Client: This site looks like an awkward chemical problem. The target presents helices where acidic side chains (E21, E29, E64, E65, D72) sit among greasy ones (V26, L28, V67, L69, I71), so a binder has to satisfy charge and cover oil at once. The target is a bacterial SMI1-KNR4 cell-wall domain, and the binder is a nanobody. Numbering runs straight along each chain.

Target sequence: MNKEIMKLTQTMKYNSFSSEETIKSVELEIDMIFPTQYREFMLETNGAEGNIGQNSYLAIWSIEEIVSLNIDGKVEEFTPELVQFASDGGGMAYAFDKRDKEISIVAIPDDSIHIEDAEFLGKTFQEFLQYLYDTE
Starting nanobody: QVQLQESGGGLVQAGGSLRLSCAASGSIFRIVLMGWYRQAPGKQREFVAISLIKTISYAGSVKGRFTISRDNAKNTVYLQMNSLEPEDTAVYYCNVVDGGTGYWGQGTQVTVSA

The predicted pose of the binder on its target:
Amino acid sequence: MNKEIMKLTQTMKYNSFSSEETIKSVELEIDMIFPTQYREFMLETNGAEGNIGQNSYLAIWSIEEIVSLNIDGKVEEFTPELVQFASDGGGMAYAFDKRDKEISIVAIPDDSIHIEDAEFLGKTFQEFLQYLYDTE
Amino acid sequence: QVQLQESGGGLVQAGGSLRLSCAASGSIFRIVLMGWYRQAPGKQREFVAISLIKTISYAGSVKGRFTISRDNAKNTVYLQMNSLEPEDTAVYYCNVVDGGTGYWGQGTQVTVSA
Repeated sequence: MNKEIMKLTQTMKYNSFSSEETIKSVELEIDMIFPTQYREFMLETNGAEGNIGQNSYLAIWSIEEIVSLNIDGKVEEFTPELVQFASDGGGMAYAFDKRDKEISIVAIPDDSIHIEDAEFLGKTFQEFLQYLYDTE
Repeated sequence: QVQLQESGGGLVQAGGSLRLSCAASGSIFRIVLMGWYRQAPGKQREFVAISLIKTISYAGSVKGRFTISRDNAKNTVYLQMNSLEPEDTAVYYCNVVDGGTGYWGQGTQVTVSA
């Protein structure tokens, strides 16, 4: 992972590790290529959980859990434009947004069934982390 | 809440075959992912095979020799290992994701002698 992402996540507990093959298998299953910065982070950490910045909590799910959590949340049924990959440990999910050519990151309430409830957070994984880190 | 029971490991000569099994039991909601990883002494755990809803994938080093399969009625995943090589010697771990939670087996030893 790059130095800025390491700095933004330094207060979080990393999981163990993942493999290139496991990440590729999940990409095939969900029919989406993960953004480069996220992929690099997952290869080293396989997710993380903890405080980010002063006022935010972030749980980035392991790569193995993504498909199951999106099925249980009925994401393809209600918000097929999104692939959820994280949460705030409360009522908000974080998702990759496939609506534009480049995948961006949005927040959406866990109980939402409307894509219109999605809020743009960043164009890259680093921008997403910076947004949460800076949130008051 | 999910317990995993691995079996089928052991000692075999090179060129031989083994079949691993991993049965999930307990409070099962919906099993989405079942797979196999392995760890040789002094090495990091490595991917072997994974079965998702639509996707089956293998590590390059085992493709063509190993076959993953599932019996969803029994909540059991299998790994058929053919043409075994000494480099396949490792502890093999079952991995299962049920209801968004990952579970790992305790491992079963596979030893391939020259």

Consultant: Its three CDR loops carry most of the contacts, with help from framework residues Y37 and F47. Keep in mind that every structure and every shift in binding here is computed; none is measured. The starting design is the first baseline.

Client: The first trial pairs N95->V with T101->R. Both residues are in CDR3, N95 lightly grazing target E64 and T101 lightly grazing target E65. Does the pair bring about stronger binding than the baseline?

Consultant: Yes, stronger binding is predicted, and both substitutions carry forward. The modelled contacts don't explain it: V95 has no lasting contact, and R101 stays only loosely near E65. A positive charge near an acid is plausible chemistry, but the pair can't be separated here.

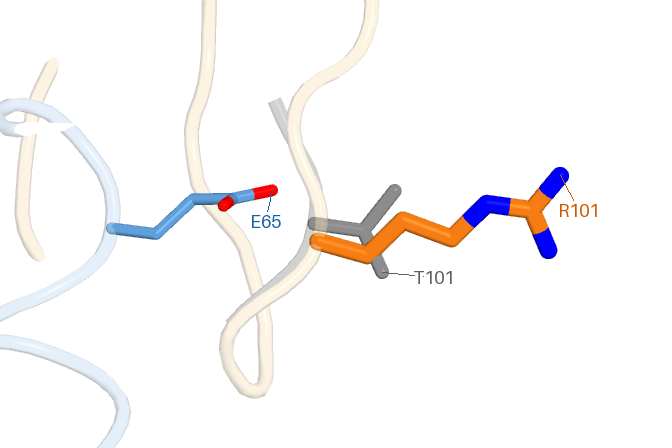
T101->R in close-up, with the old side chain gray, the new one orange and target E65 blue. Throughout, dashed lines are the polar contacts of just the one model drawn; some don't hold up in repeat predictions, and the text doesn't count them.

Client: Next, S57->A with R101->T. S57, in CDR2, hydrogen-bonds to target S25; R101 is the arginine just introduced, near target E65. How would you categorise the pair: affinity-enhancing, affinity-reducing or affinity-neutral?

Consultant: Affinity-neutral, by prediction, so the baseline stays. A57 loses the hydrogen bond and only brushes target E21 and S25, while T101 hovers near E65 as before. Perhaps neither the S57 hydroxyl nor the R101 charge matters much, though two opposite effects could also cancel.

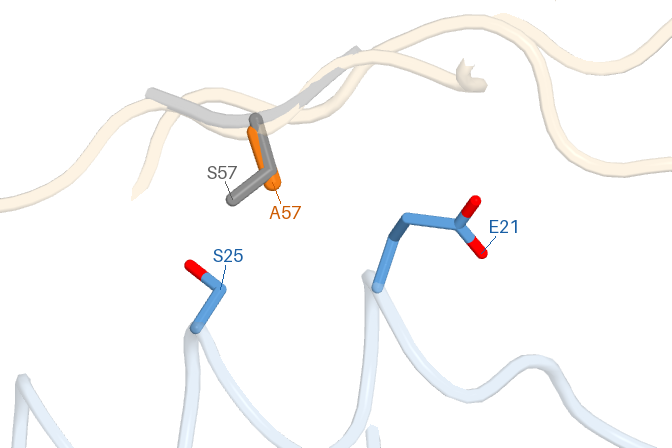
S57->A in close-up, with target E21 and S25.

Client: Now G102->S, in CDR3. G102 has no side chain and just skims target E65. Is the binder left better or worse at binding the target?

Consultant: Better, according to the prediction, and S102 joins the baseline. The serine packs against E65 and hydrogen-bonds to it through both backbone and side chain. The likely reason is that a small hydroxyl gives an acid a polar partner that glycine lacks.

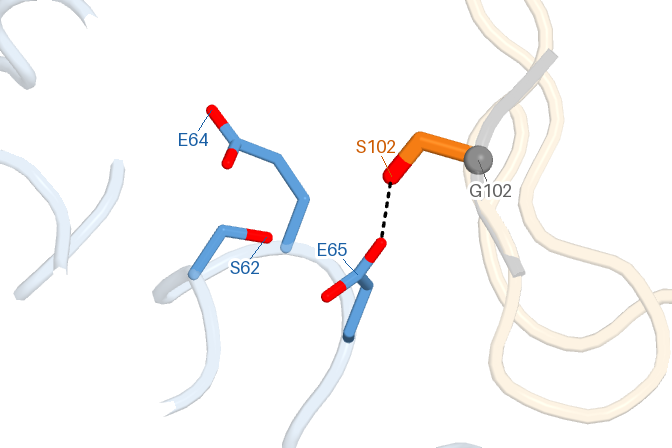
G102->S in close-up, with target S62, E64 and E65.

Client: The next trial joins L33->F in CDR1 to K54->T in CDR2. L33 packs on target E64. K54 packs on target E29, and both its backbone and its side chain hydrogen-bond there. What would you expect this to do to the strength of binding?

Consultant: Weaken it, and by a large margin in the prediction. The baseline stays. The model settles on no trustworthy pose, so the new contacts are unknown. Losing lysine's positive charge beside E29 may hurt, as may the bulkier ring at 33, but this trial can't divide the blame.

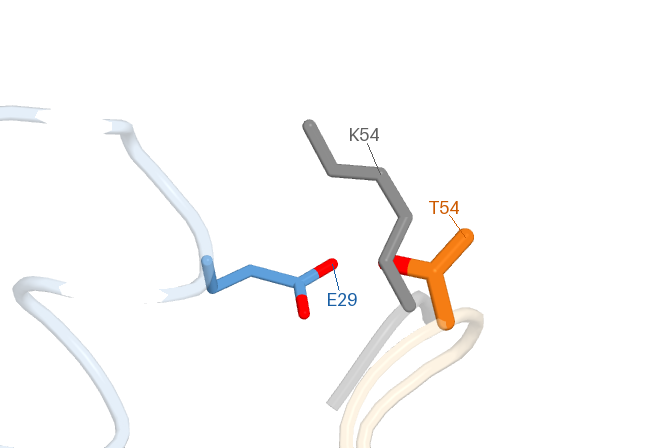
K54->T modelled onto the earlier design's pose, with target E29.

Client: L52->V is alone this time. L52, in CDR2, packs on target S25, V26, E29 and V67. Is the substitution deleterious?

Consultant: Yes, deleterious by prediction, though not drastically, and L52 stays. V52 keeps E29 and V67 but gives up S25 and V26, probably because valine is shorter. Nearby, F29 comes off target D72, and T55 replaces S57 as the hydrogen-bond partner of S25.

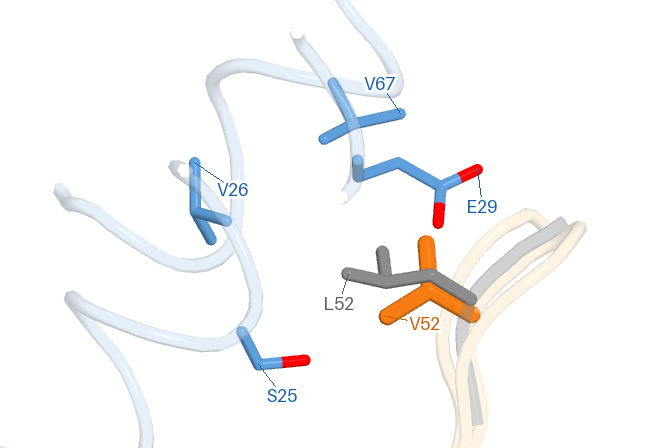
L52->V in close-up, with target S25, V26, E29 and V67.

Client: Then V97->I, in CDR3, where V97 packs on target E64 and E65. Does it reduce the binder's affinity?

Consultant: Yes, the prediction is that it does, so V97 stays. I97 touches the same two acids, but S102 loses its packing and its backbone hydrogen bond to E65, and S57 loses its bond to S25. The extra bulk may be disturbing its neighbours.

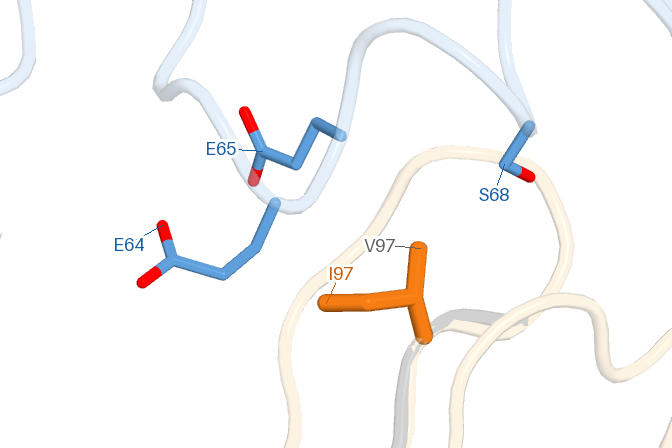
V97->I in close-up, with target E64, E65 and S68.

Client: V95->L goes back to CDR3 position 95, where the valine has no steady contact with the target. Does it bring about stronger binding than the baseline?

Consultant: Yes, binding is predicted to strengthen, and L95 enters the baseline. The leucine packs on target E64, and T55 now packs on E29. Leucine's greater length probably lets it reach a surface that valine misses.

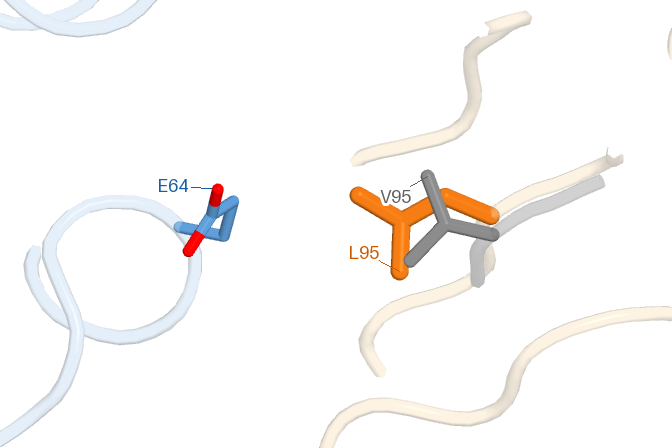
V95->L in close-up, with target E64.

Client: G100->K puts a positive charge in CDR3. G100 makes a backbone hydrogen bond to target S68. Enhancing, reducing or neutral?

Consultant: Affinity-reducing, in the prediction; G100 stays. K100 does form a salt bridge with target D72 and packs on D72 and L69, G99's backbone takes over the bond to S68, and T55 gains one to S25. But F29 loses D72, Y37 loses its hydrogen bond to T22, and I53 loses I71. The new charge pair apparently doesn't repay those losses.

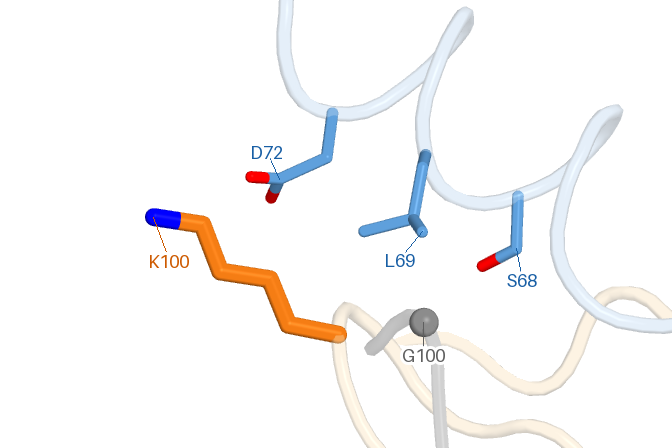
G100->K in close-up, with target S68, L69 and D72.

Client: Two greasy residues turn polar next: I53->H in CDR2 and V97->N in CDR3. I53 packs on target I71 and makes a backbone hydrogen bond to E29; V97 packs on E64 and E65. Does the binder end up better or worse?

Consultant: Far worse, the prediction says, and the baseline is unchanged. No reliable pose emerges, so there are no new contacts to read. Swapping nonpolar side chains for polar ones is a plausible cause, but the two aren't tested apart.

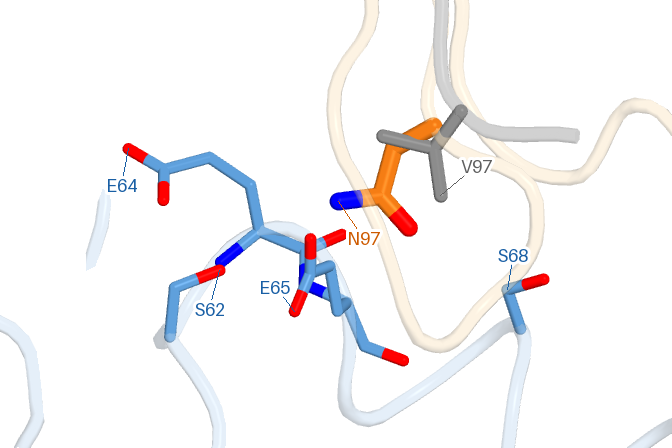
V97->N modelled onto the earlier design's pose, with target S62, E64, E65 and S68.

Client: L52->Q keeps roughly the length of the side chain but makes it polar. In the current baseline, L52 packs on target E29 and V67. What do you expect for binding?

Consultant: A steep predicted loss, so L52 remains. The model can't place the complex with confidence. Since size barely changes, polarity is the likelier culprit: an amide is a poor substitute for leucine against V67.

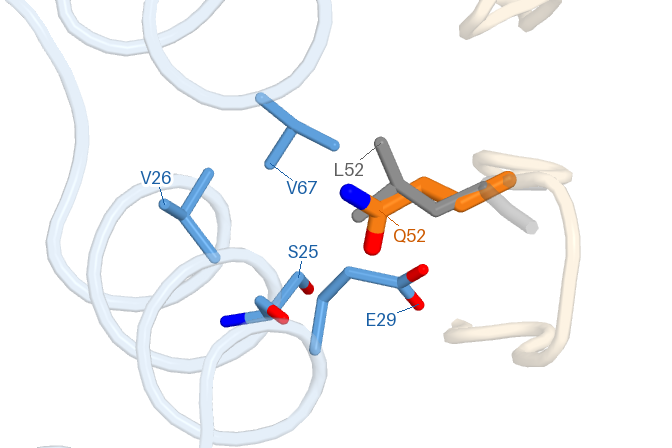
L52->Q modelled onto the earlier design's pose, with target S25, V26, E29 and V67.

Client: S57->H comes with L95->R. S57 hydrogen-bonds to target S25, and L95 packs on E64. Is the pair deleterious?

Consultant: Yes, severely so in the prediction, and neither is kept. H57 and R95 both end without steady contact, and the whole pose shifts. Y37 loses T22, F47 loses E21 and T55 loses L28. An arginine near acids looks sensible on paper, yet here it doesn't engage E64. Which substitution does the damage is unresolved.

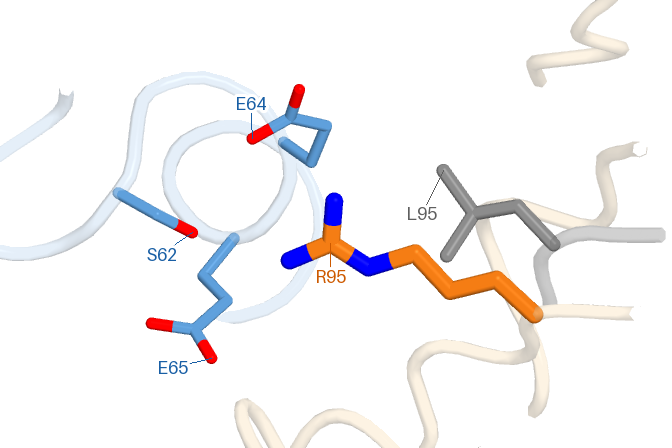
L95->R in close-up, with target S62, E64 and E65.

Client: I50->N in CDR2 is paired with S102->Y in CDR3. I50 packs on target S25, while S102 hydrogen-bonds to E65 through backbone and side chain. Does this reduce affinity?

Consultant: Yes, greatly, by prediction, and the baseline holds. Again there is no dependable pose. A polar residue at 50 and a large ring at 102 are both suspects, and nothing here separates them.

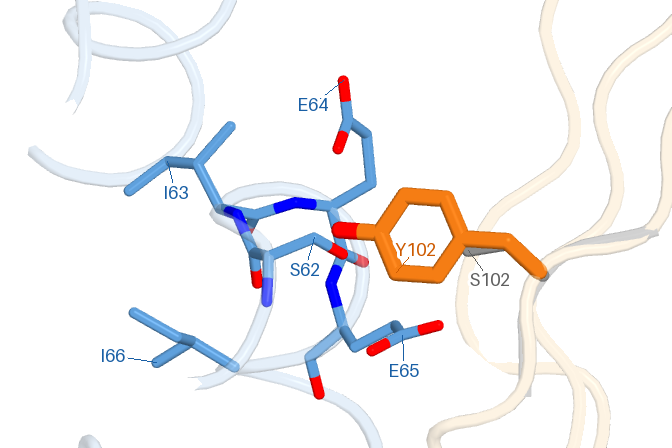
S102->Y modelled onto the earlier design's pose, with target S62, I63, E64, E65 and I66.

Client: V32->Y in CDR1 and I53->V in CDR2 go together. V32 packs on target V67, S68 and I71; I53 packs on I71 and bonds to E29 through its backbone. Is stronger binding the result?

Consultant: No, binding is predicted to weaken sharply, so both originals stay. Y32 keeps S68 and I71 but drops V67. V53 keeps the backbone bond but drops I71, and R30 leaves I71 too. Reduced nonpolar cover may be the reason, with the two shares unknown.

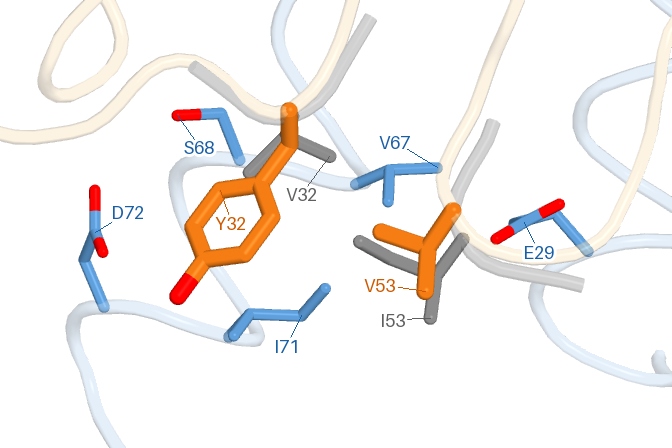
V32->Y and I53->V in close-up, with target E29, V67, S68, I71 and D72.

Client: K54->T returns, now by itself. K54 still packs on target E29 and hydrogen-bonds to it through backbone and side chain. Which category?

Consultant: Affinity-reducing, as predicted, so K54 stays. T54 keeps the backbone bond and makes a side-chain one to E29, but the packing goes, and T55 stops packing there as well. F47 gains S19 and I50 gains T22, without making up the difference. Threonine has no positive charge to offer an acid, which probably matters.

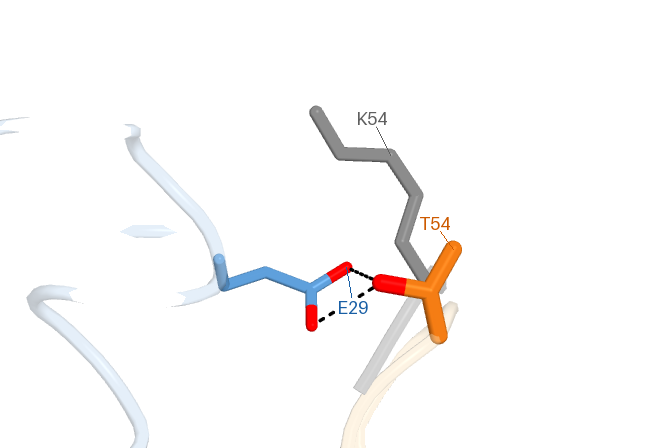
K54->T in close-up, with target E29.

Client: S102->N is another single substitution. S102 makes those backbone and side-chain hydrogen bonds to target E65. Better or worse?

Consultant: Much worse in the prediction; S102 stays. N102 packs on E65 but bonds to S62 instead. Y37 loses T22, and T55 trades its packing on E29 for a bond to S25. The larger side chain probably can't keep serine's arrangement with E65.

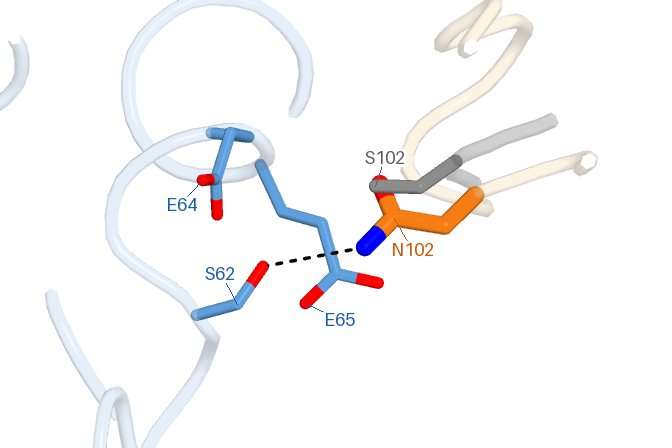
S102->N in close-up, with target S62, E64 and E65.

Client: L33->Y, in CDR1, tests L33 alone. It packs on target E64. What would you expect?

Consultant: A large weakening, as the prediction has it, so L33 stays. No pose is trustworthy, so the contacts can't say why. A bulky aromatic ring may simply be too big for this spot.

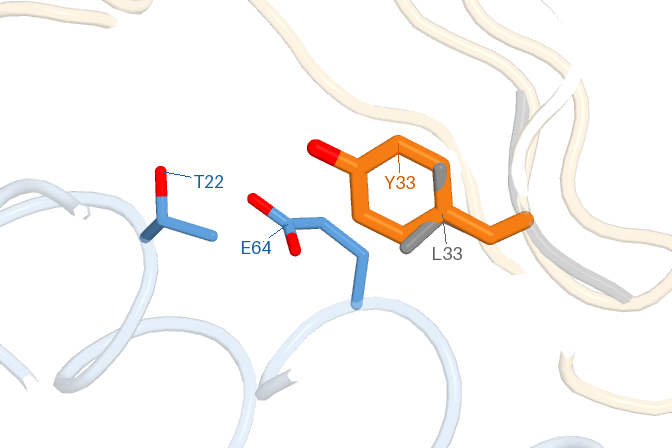
L33->Y modelled onto the earlier design's pose, with target T22 and E64.

Client: And G99->K with S102->Y, both in CDR3? G99 lightly touches target S68 and D72, and S102 bonds to E65 as before. Is it deleterious?

Consultant: Yes, strongly, by prediction, and neither is adopted. Y102 bonds to S62 and E64 and packs on both and on E65, while K99 stays only loosely near S68, L69 and D72. Y37 loses T22, T55 gives up packing on E29 for a bond to S25, and S57 switches from S25 to the backbone of E21. The added contacts don't rescue the design, and the contacts don't show why.

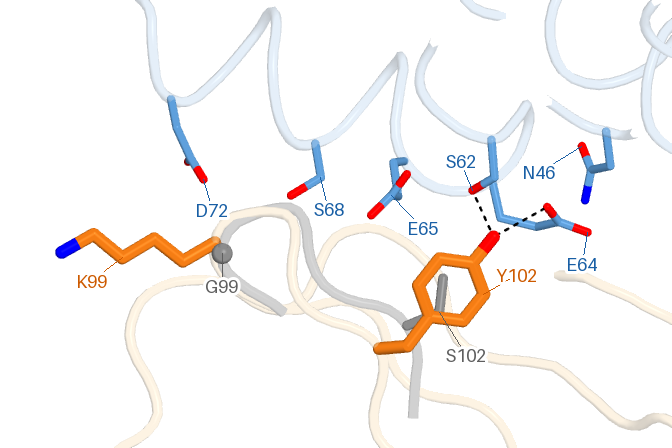
S102->Y and G99->K in close-up, with target N46, S62, E64, E65, S68 and D72.

Client: So where does the baseline finish?

Consultant: That is the last trial. The overall best carries N95->L (by way of valine), T101->R and G102->S, and is predicted to bind far better than the start.

Final nanobody: QVQLQESGGGLVQAGGSLRLSCAASGSIFRIVLMGWYRQAPGKQREFVAISLIKTISYAGSVKGRFTISRDNAKNTVYLQMNSLEPEDTAVYYCLVVDGGRSYWGQGTQVTVSA

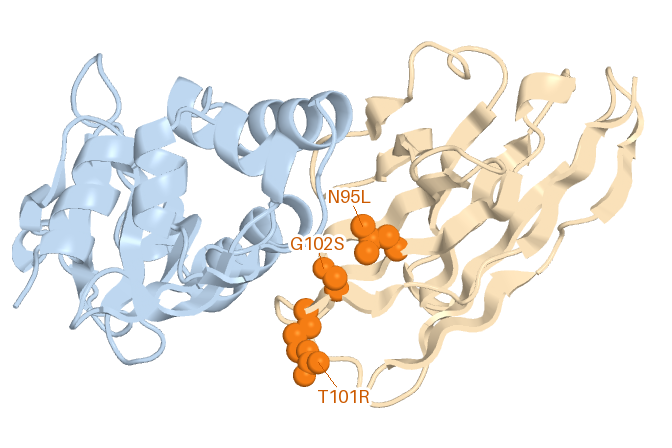
The whole final complex, with the target pale blue, the binder pale orange and the changed side chains as orange spheres.

Client: What does this target want from a binder?

Consultant: The predictions favor a nonpolar core of well-judged size. L52 should stay leucine, since valine is worse and glutamine far worse. L33 should not become tyrosine, and phenylalanine fails too, though alongside K54->T. V97 suits its place better than isoleucine does. V32, I50 and I53 also look worth keeping nonpolar, but they are only tested in pairs. At 95, leucine beats valine, and arginine fares badly in company with S57->H.

Around that core, the acids want selective partners. K54 answers E29 with a positive charge, and S102 answers E65 with a small hydroxyl; glycine there is worse and asparagine far worse. R101 is kept, but its own value is unproven, and so is the need for the S57 hydroxyl. Avoid polar swaps in the greasy positions, bulk at 33 or 102, and the assumption that any added lysine or arginine helps: K100 gains a salt bridge and is still predicted to bind worse.